# Mutating a nanobody against a putative transcriptional regulator

Target, a putative transcriptional regulator from Pseudomonadota (possibly one domain of it): MTTSLTIQQAAAKTGLSVHTLRYYEKIGLLDPIARQDNTHRLFREEDLTWIGFLLKLRSTGLPIRDMLRYAELRRAGNTAQSVSARKALLQQHARTVEETIAELQSNLAVLHMKVNMYEDLEAALPAVVVTHQQSIEDASNEHSNDSNKRNNSTRKTGNASRHPQTRR

Starting nanobody: QVQLVETGGGLVQPGGSLKLSCAASGSILSFDALGWYRQAPGKQRELVATMFFMGFTNSEDSVKGRFTISRDNAKNTVYLQMNSLKPEDTAVYYCNAKADGGRGLEYWGQGTQVTVSS

A model of the two together, with the target as the first chain:
């Protein structure tokens, strides 16, 4: 015996909107959802399990077109061809995700260099004297914390590892 | 191939508590649903509680408020905390894991007996 959910309950449990759940059914990401007397949708355990898997694929950035292809292959059953095609689809997606991770790591390095540049600019501007706050709390904490950040900033203008120029 | 091993069953008095554990031989993060089922003598196996990928859960009405499913991803273990046990909870409890969106790959443990009697 399974517990069935209304579309509002399924939305609340999955974190999706009712609109998104209807859309997923409309485009074929979900198999047609059973209805009580041709009125309200009844989401069953197997529907929730499948939605959970779709959310897993979506969270890794699989395009909707590929999610639809996966859904079609799954409906075809566990033939050798379907299983092999589903594996291949996920293998290709994993490679794409690996490339995205490498790009994000590179972009993070650029972002850190940008932050270091602004730290240098702040240090080069006339100090905004927070006299009231400094006289109370004292700068000894501030002085001990700043030493290394300035050094890091100056290295960034260069991609330069040889030079902004170019690189690598 | 994933193996599931249940522990924590036993004899308990009505009103008592037990915590069942299901240790998986591989990462439980690879599954789309993790659940507990039970089968009383002469009855069909029935769902007790399920935890889906994103952490949301669903459970049978007769155990809501009394049983809680949880997991420890680092230990690859799923739990069922059973409180306010009643004689009708007497059954063999099975751990279940589903992959491939719930169609295809499914794994079962061997079960652990829970007996609630005075």
């Amino acid at each position: 015996m399974t517990t069935s959910l209304t579309i509002q309950q399924a939305a609340a449990k999955t974190g999706l909107s009712v609109h998104t759940l209807r859309y997923y059914e409309k485009i074929g990401l979900l198999d047609p959802i059973a209805r009580q007397d041709n009125t309200h949708r009844l989401f069953r355990e197997e529907d929730l399990t499948w939605i959970g898997f779709l959310l897993k694929l979506r969270s890794t950035g699989l395009p909707i077109r590929d999610m639809l292809r996966y859904a079609e292959l799954r409906r075809a059953g566990n033939t050798a061809q379907s299983v092999s095609a589903r594996k291949a689809l996920l293998q290709q997606h994993a490679r794409t995700v690996e490339e995205t991770i490498a790009e994000l790591q590179s972009n993070l390095a650029v972002l850190h260099m940008k932050v270091n540049m602004y730290e240098d600019l702040e240090a080069a501007l006339p100090a905004v004297v927070v006299t009231h706050q400094q006289s109370i709390e004292d700068a000894s904490n501030e002085h001990s914390n700043d030493s290394n950040k300035r050094n890091n900033s100056t290295r960034k203008t260069g991609n330069a590892s040889r030079h902004p120029q170019t690189r690598r | 191939q994933v193996q599931l091993v249940e522990t924590g069953g036993g004899l308990v008095q009505p009103g008592g508590s037990l915590k069942l554990s299901c240790a998986a031989s591989g990462s439980i993060l690879s599954f789309d649903a993790l659940g507990w089922y039970r089968q009383a003598p002469g009855k069909q196996r029935e769902l007790v509680a399920t935890m889906f990928f994103m952490g949301f859960t669903n459970s049978e009405d007769s155990v809501k408020g009394r049983f809680t499913i949880s997991r420890d991803n680092a230990k690859n273990t799923v739990y069922l905390q059973m409180n306010s046990l009643k004689p009708e909870d007497t059954a063999v409890y099975y751990c279940n894991a589903k992959a491939d969106g719930g169609r295809g790959l499914e794994y079962w443990g061997q079960g652990t007996q829970v007996t609630v009697s005075s």

The site was mostly helical. The binder's CDR2 lay against target residues Lys13 and Thr14 and the stretch from Glu45 to Lys56, with CDR1 alongside, while CDR3 reached target Asp31, Arg74 and Arg86. Residues are numbered sequentially along each chain, not by an antibody scheme.

All structures were computer models, and their effects on binding were predicted rather than measured. Each variant added one mutation to the incumbent, the best design so far, and was compared with it.

## CDR2 and the central helix

With Phe52 mutated to Asn, the binder ended up with far worse predicted binding. The ring had packed against target Glu45, Leu48 and Thr49, and without it no reliable pose emerged. A small polar amide was probably a poor substitute for that broad nonpolar surface.

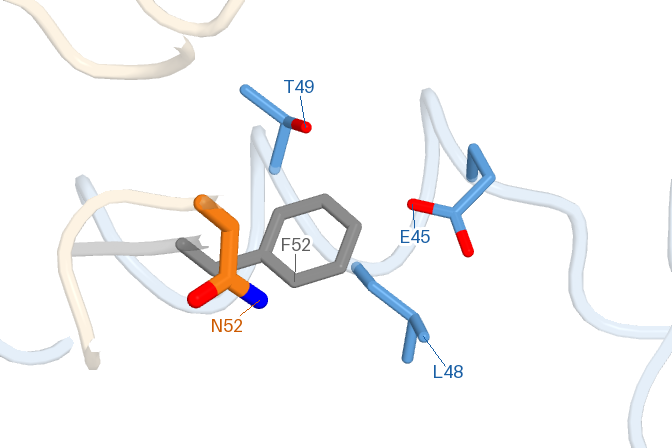
Binder Phe52 to Asn beside target Glu45, Leu48 and Thr49, with the old side chain gray, the new one orange and target residues blue. Throughout, dashed lines are the polar contacts of just the one model drawn; some don't hold up in repeat predictions, and the text doesn't count them.

Carrying Met54 to Leu, the binder was expected to attach about as firmly as before. Both side chains rested on target Leu55, a like-for-like hydrophobic exchange. Binder Arg103 gained a salt bridge to target Glu46 without evident benefit, and Met54 stayed.

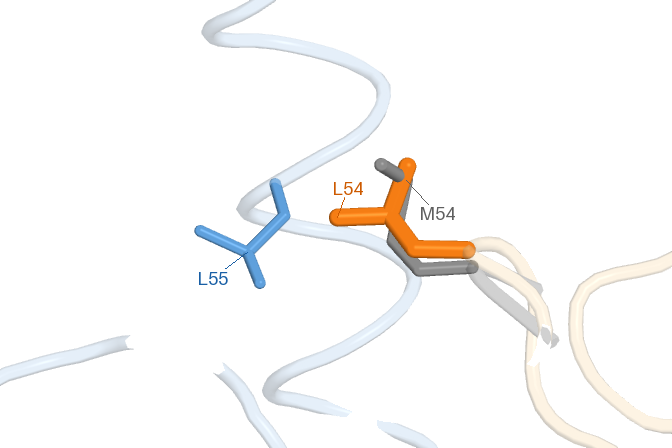
Binder Met54 to Leu, shown with target Leu55.

## The charged residues of CDR3

Following Lys98 to Arg, predicted affinity increased. The lysine had made no consistent contact, whereas arginine formed a salt bridge with target Glu45 and packed on Thr49. Its longer reach and broad guanidinium group probably brought the positive charge within range of the acid. This variant became the incumbent.

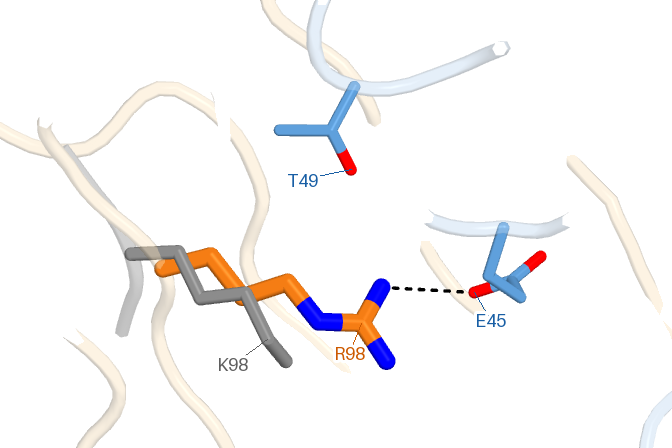
Binder Lys98 to Arg, shown with target Glu45 and Thr49.

Arg103 to Gln was computed to be roughly affinity-neutral. Glutamine kept the packing on target Arg74 but gave up the salt bridge to target Asp31. It also removed a positive charge from beside Arg74, so lost attraction and relieved repulsion may have cancelled. Arg103 was retained.

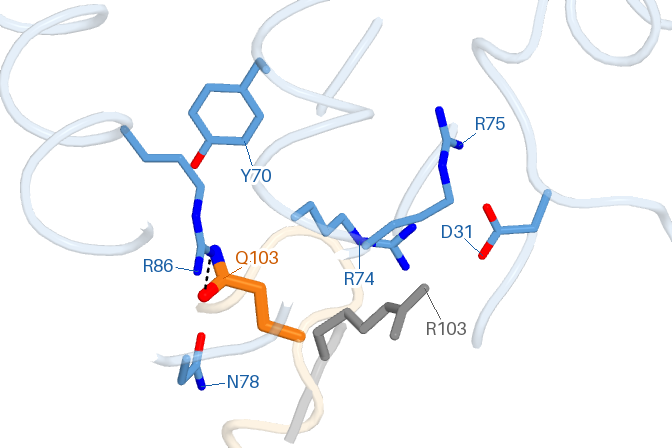
Binder Arg103 to Gln among target Asp31, Arg74, Arg75 and their neighbours.

## CDR1 and CDR2 along Glu45 to Lys56

Per the model, Asn58 to Asp lowered affinity sharply. Asparagine had packed on target Leu5 and Leu48 and hydrogen-bonded to Glu45; the variant could not be placed with confidence. Aspartate has nearly the same shape, so the likely trouble was replacing a hydrogen-bond donor with a negative charge beside Glu45.

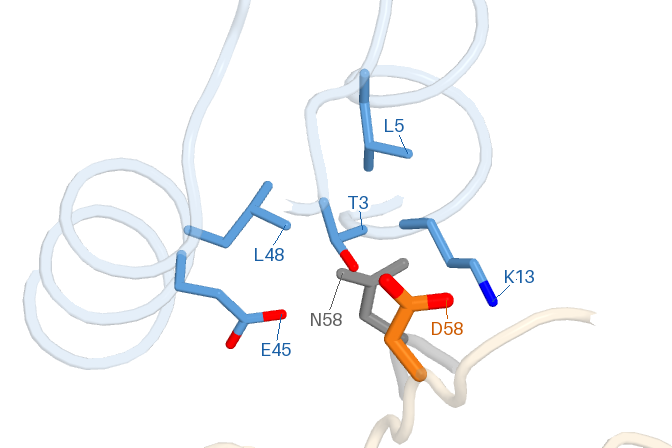
Binder Asn58 to Asp, with target residues including Leu5, Glu45 and Leu48.

With Ala33 to Asn, predicted binding deteriorated relative to the incumbent. Packing on target Thr49 became a hydrogen bond to it. Binder Phe52 also gained packing on target Glu45, and binder Asp100 a hydrogen bond to target Tyr70, but binder Asn58 lost its contacts with Glu45 and Leu48. The larger side chain may have nudged the binder out of its fit.

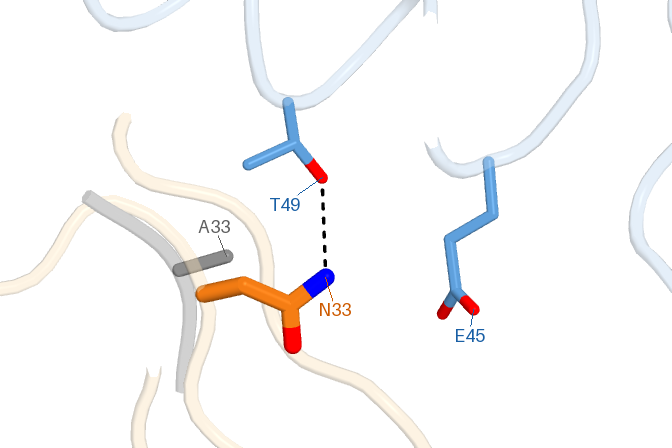
Binder Ala33 to Asn, shown with target Glu45 and Thr49.

As for Asp32 to Arg, the binder came out far worse in predicted binding. Aspartate had packed on target Phe53 and formed a salt bridge with Lys56, and the variant had no dependable pose. A long, positive side chain near that lysine plausibly brought both crowding and repulsion.

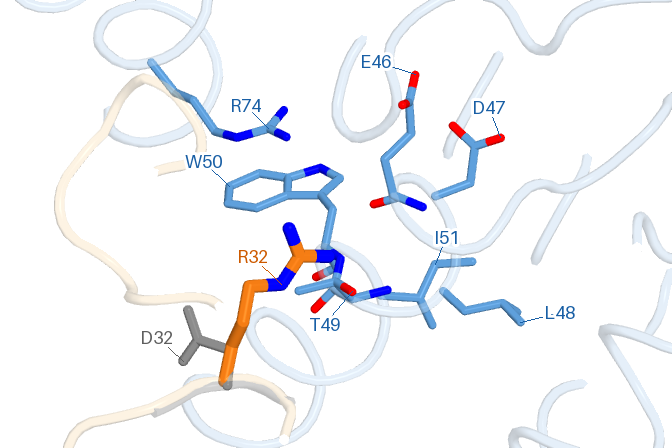
Binder Asp32 to Arg, with the variant laid onto the earlier design's pose, near target residues Glu46 to Ile51 and Arg74.

Carrying Asn58 to Trp, the binder was predicted to hold with about equal firmness. The hydrogen bond to target Glu45 disappeared, while the indole spread over target Thr3, Ser4, Leu5, Arg44, Glu45 and Leu48. Binder Thr50 and Phe52 gained packing on Glu45, and binder Glu60 hydrogen-bonded to the target's Thr3 backbone. The extra surface may only have repaid the lost bond. Position 58 evidently tolerated bulk better than negative charge, and Asn58 stayed.

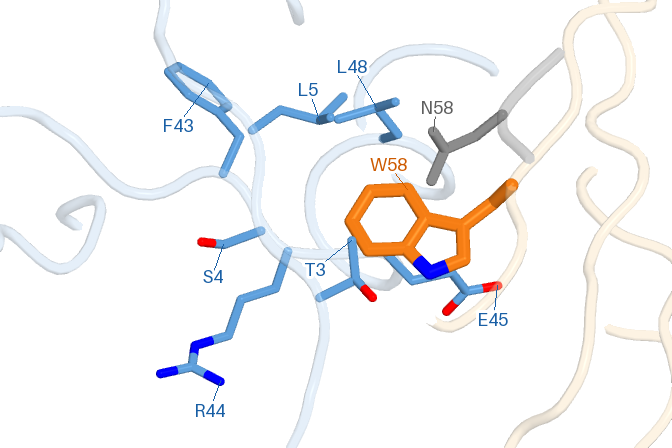
Binder Asn58 to Trp, with target residues including Thr3, Leu5, Arg44, Glu45 and Leu48.

After Met54 to Ala, modelled affinity rose above the incumbent's. Methionine had by then only grazed target Leu55, whereas alanine packed on both Gly52 and Leu55. Glycine leaves a helix surface exposed, and a methyl group probably let the loop settle closer than methionine or leucine had allowed. Ala54 was carried forward with Arg98.

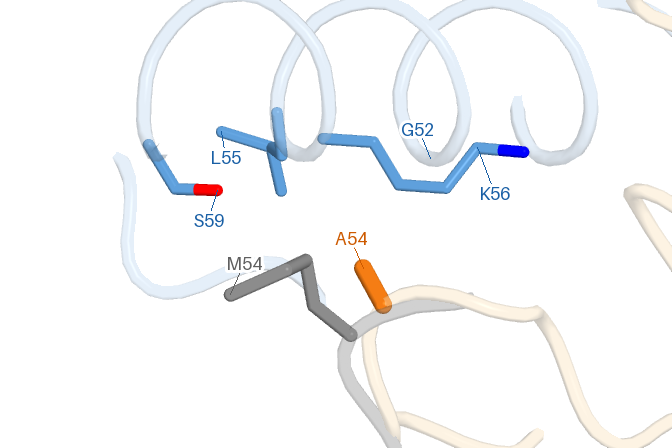
Binder Met54 to Ala, shown with target Gly52, Leu55, Lys56 and Ser59.

## Around Thr49

Ala33 to Leu was predicted to be strongly affinity-reducing. Alanine had sat against target Thr49, and with leucine the model found no convincing pose. Since polar asparagine and nonpolar leucine both fared badly, lack of room was the likeliest explanation.

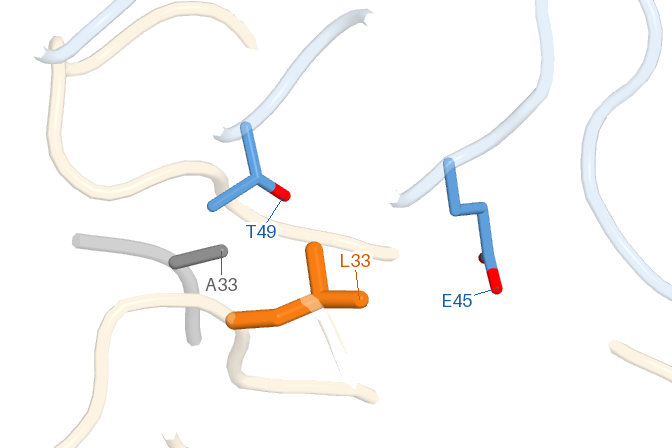
Binder Ala33 to Leu, shown with target Glu45 and Thr49.

According to the model, Arg98 to Leu cut affinity steeply. Arginine had supplied a salt bridge to target Glu45, plus a hydrogen bond and packing with Thr49; leucine merely brushed Thr49. Binder Asn58 also lost its packing on target Lys13. A new backbone hydrogen bond between binder Arg103 and target Asn78, and the separation of binder Lys64 from the like charge of Lys13, did not compensate. Position 98 appeared to need both reach and charge.

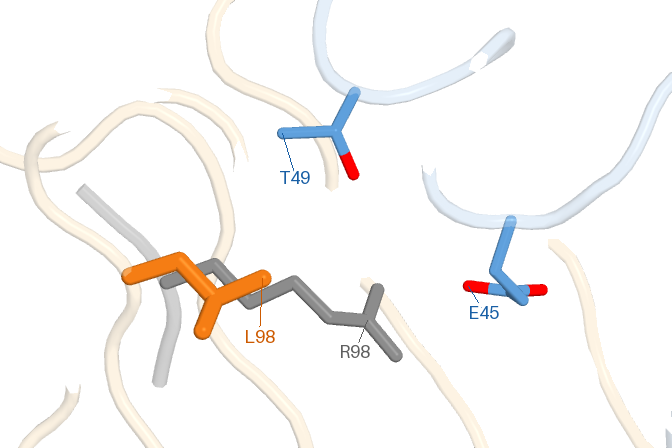
Binder Arg98 to Leu, shown with target Glu45 and Thr49.

## The loop tips and the helix face

With Phe56 to Tyr, computed binding persisted essentially unchanged. Either ring packed on target Lys13, Thr14, Leu48 and Gly52. The hydroxyl added hydrogen bonds to the backbone of Leu48 and Gly52, while binder Arg98 lost its packing on Thr49. The new bonds may have done little more than offset the cost of burying a polar group. Phe56 remained.

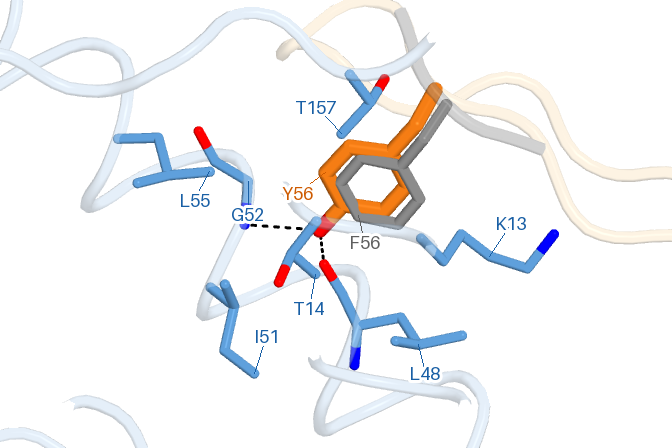
Binder Phe56 to Tyr, with target residues including Lys13, Thr14, Leu48 and Gly52.

As for Asp100 to Tyr, the binder was predicted to bind about as well as before. The salt bridge to target Arg86 gave way to glancing contact with Arg74 and Arg86. That bridge apparently contributed little, as is common for ion pairs exposed to water. Asp100 was kept.

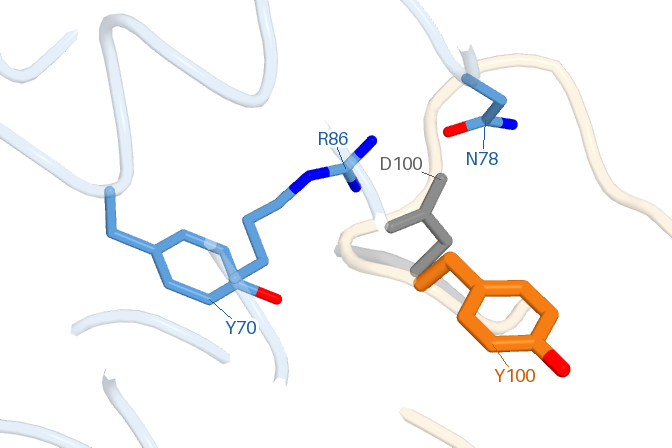
Binder Asp100 to Tyr, shown with target Tyr70, Asn78 and Arg86.

Carrying Phe52 to Ile, the binder was expected to attach far less firmly. Phenylalanine had covered target Leu48 and Thr49, and the variant gave no trustworthy pose. Taken with the asparagine result, this suggested that the flat ring mattered and hydrophobicity alone was insufficient.

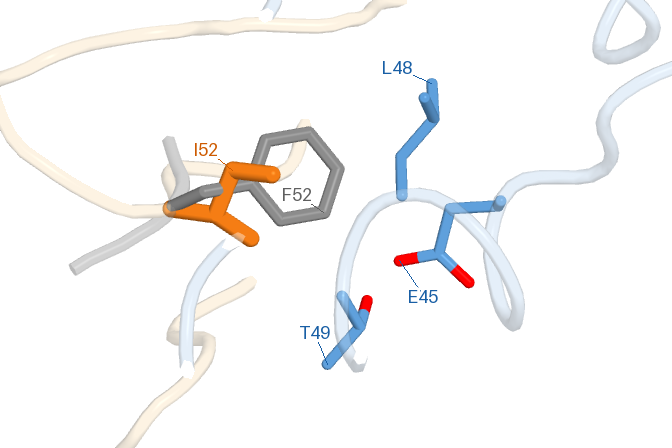
Binder Phe52 to Ile, shown with target Glu45, Leu48 and Thr49.

Following the mutation of binder Phe53 to Leu, predicted affinity increased. The ring had packed on target Lys56; leucine kept that contact and also met the target's own Phe53. The smaller, branched side chain probably fitted better between the target's ring and the lysine's aliphatic stem. This variant became the incumbent.

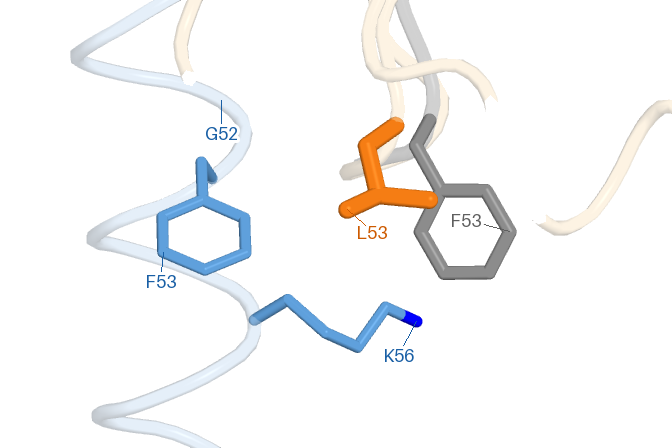
Binder Phe53 to Leu, shown with target Gly52, Phe53 and Lys56.

Asp32 to Ile came out as affinity-reducing in the prediction. In this incumbent, aspartate only skimmed target Thr49 and Phe53, and isoleucine packed on both, so the contacts did not explain the decline. With arginine also disfavored, a small acidic residue may have suited the loop's shape or the nearby positive charge. Asp32 stayed.

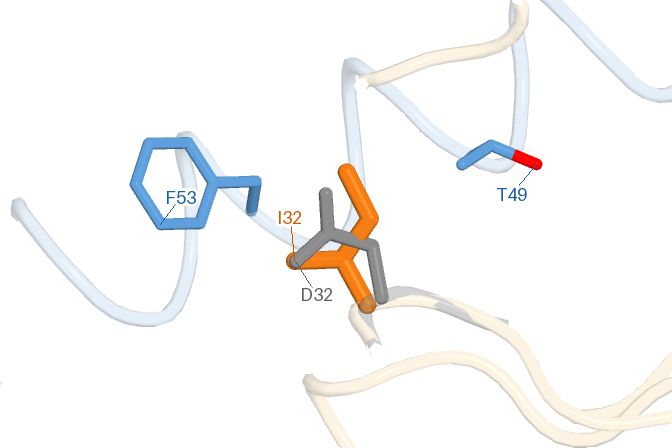
Binder Asp32 to Ile, shown with target Thr49 and Phe53.

## What the target wants from a binder

The best design combined Lys98 to Arg, Met54 to Ala and Phe53 to Leu. Its predicted binding was far better than that of the starting nanobody, although the modelled interface was only moderately confident.

Final nanobody: QVQLVETGGGLVQPGGSLKLSCAASGSILSFDALGWYRQAPGKQRELVATMFLAGFTNSEDSVKGRFTISRDNAKNTVYLQMNSLKPEDTAVYYCNARADGGRGLEYWGQGTQVTVSS

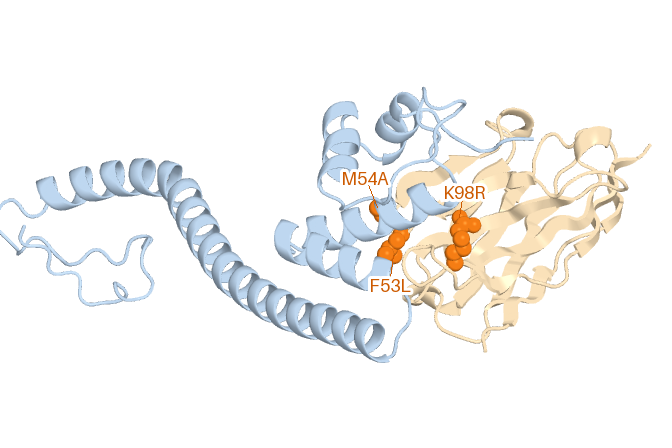
The final complex, with the target pale blue, the binder pale orange and side chains that differ from the start as orange spheres.

The predictions favored a close fit of CDR2 against the target helix from Glu45 to Lys56. On the binder, that meant phenylalanine at 52 over target Leu48 and Thr49, leucine at 53 against target Phe53 and Lys56, and alanine at 54 against target Gly52 and Leu55. Either phenylalanine or tyrosine served at 56, beside target Lys13 and Thr14.

Near target Glu45, they favored arginine at binder position 98, although its salt bridge was not among the steady contacts of the final model, and a neutral residue, asparagine or tryptophan, at 58. In CDR1, they preferred aspartate at 32 and the small alanine at 33. Binder positions 100 and 103 each gave up a salt bridge with little predicted effect.

The changes they disfavored were removing the ring at 52, enlarging 33, placing an acid at 58, shortening 98 to a nonpolar residue, and putting a basic or hydrophobic side chain at 32. Extra contacts alone did not guarantee better predicted binding, and both gains in CDR2 came from smaller side chains.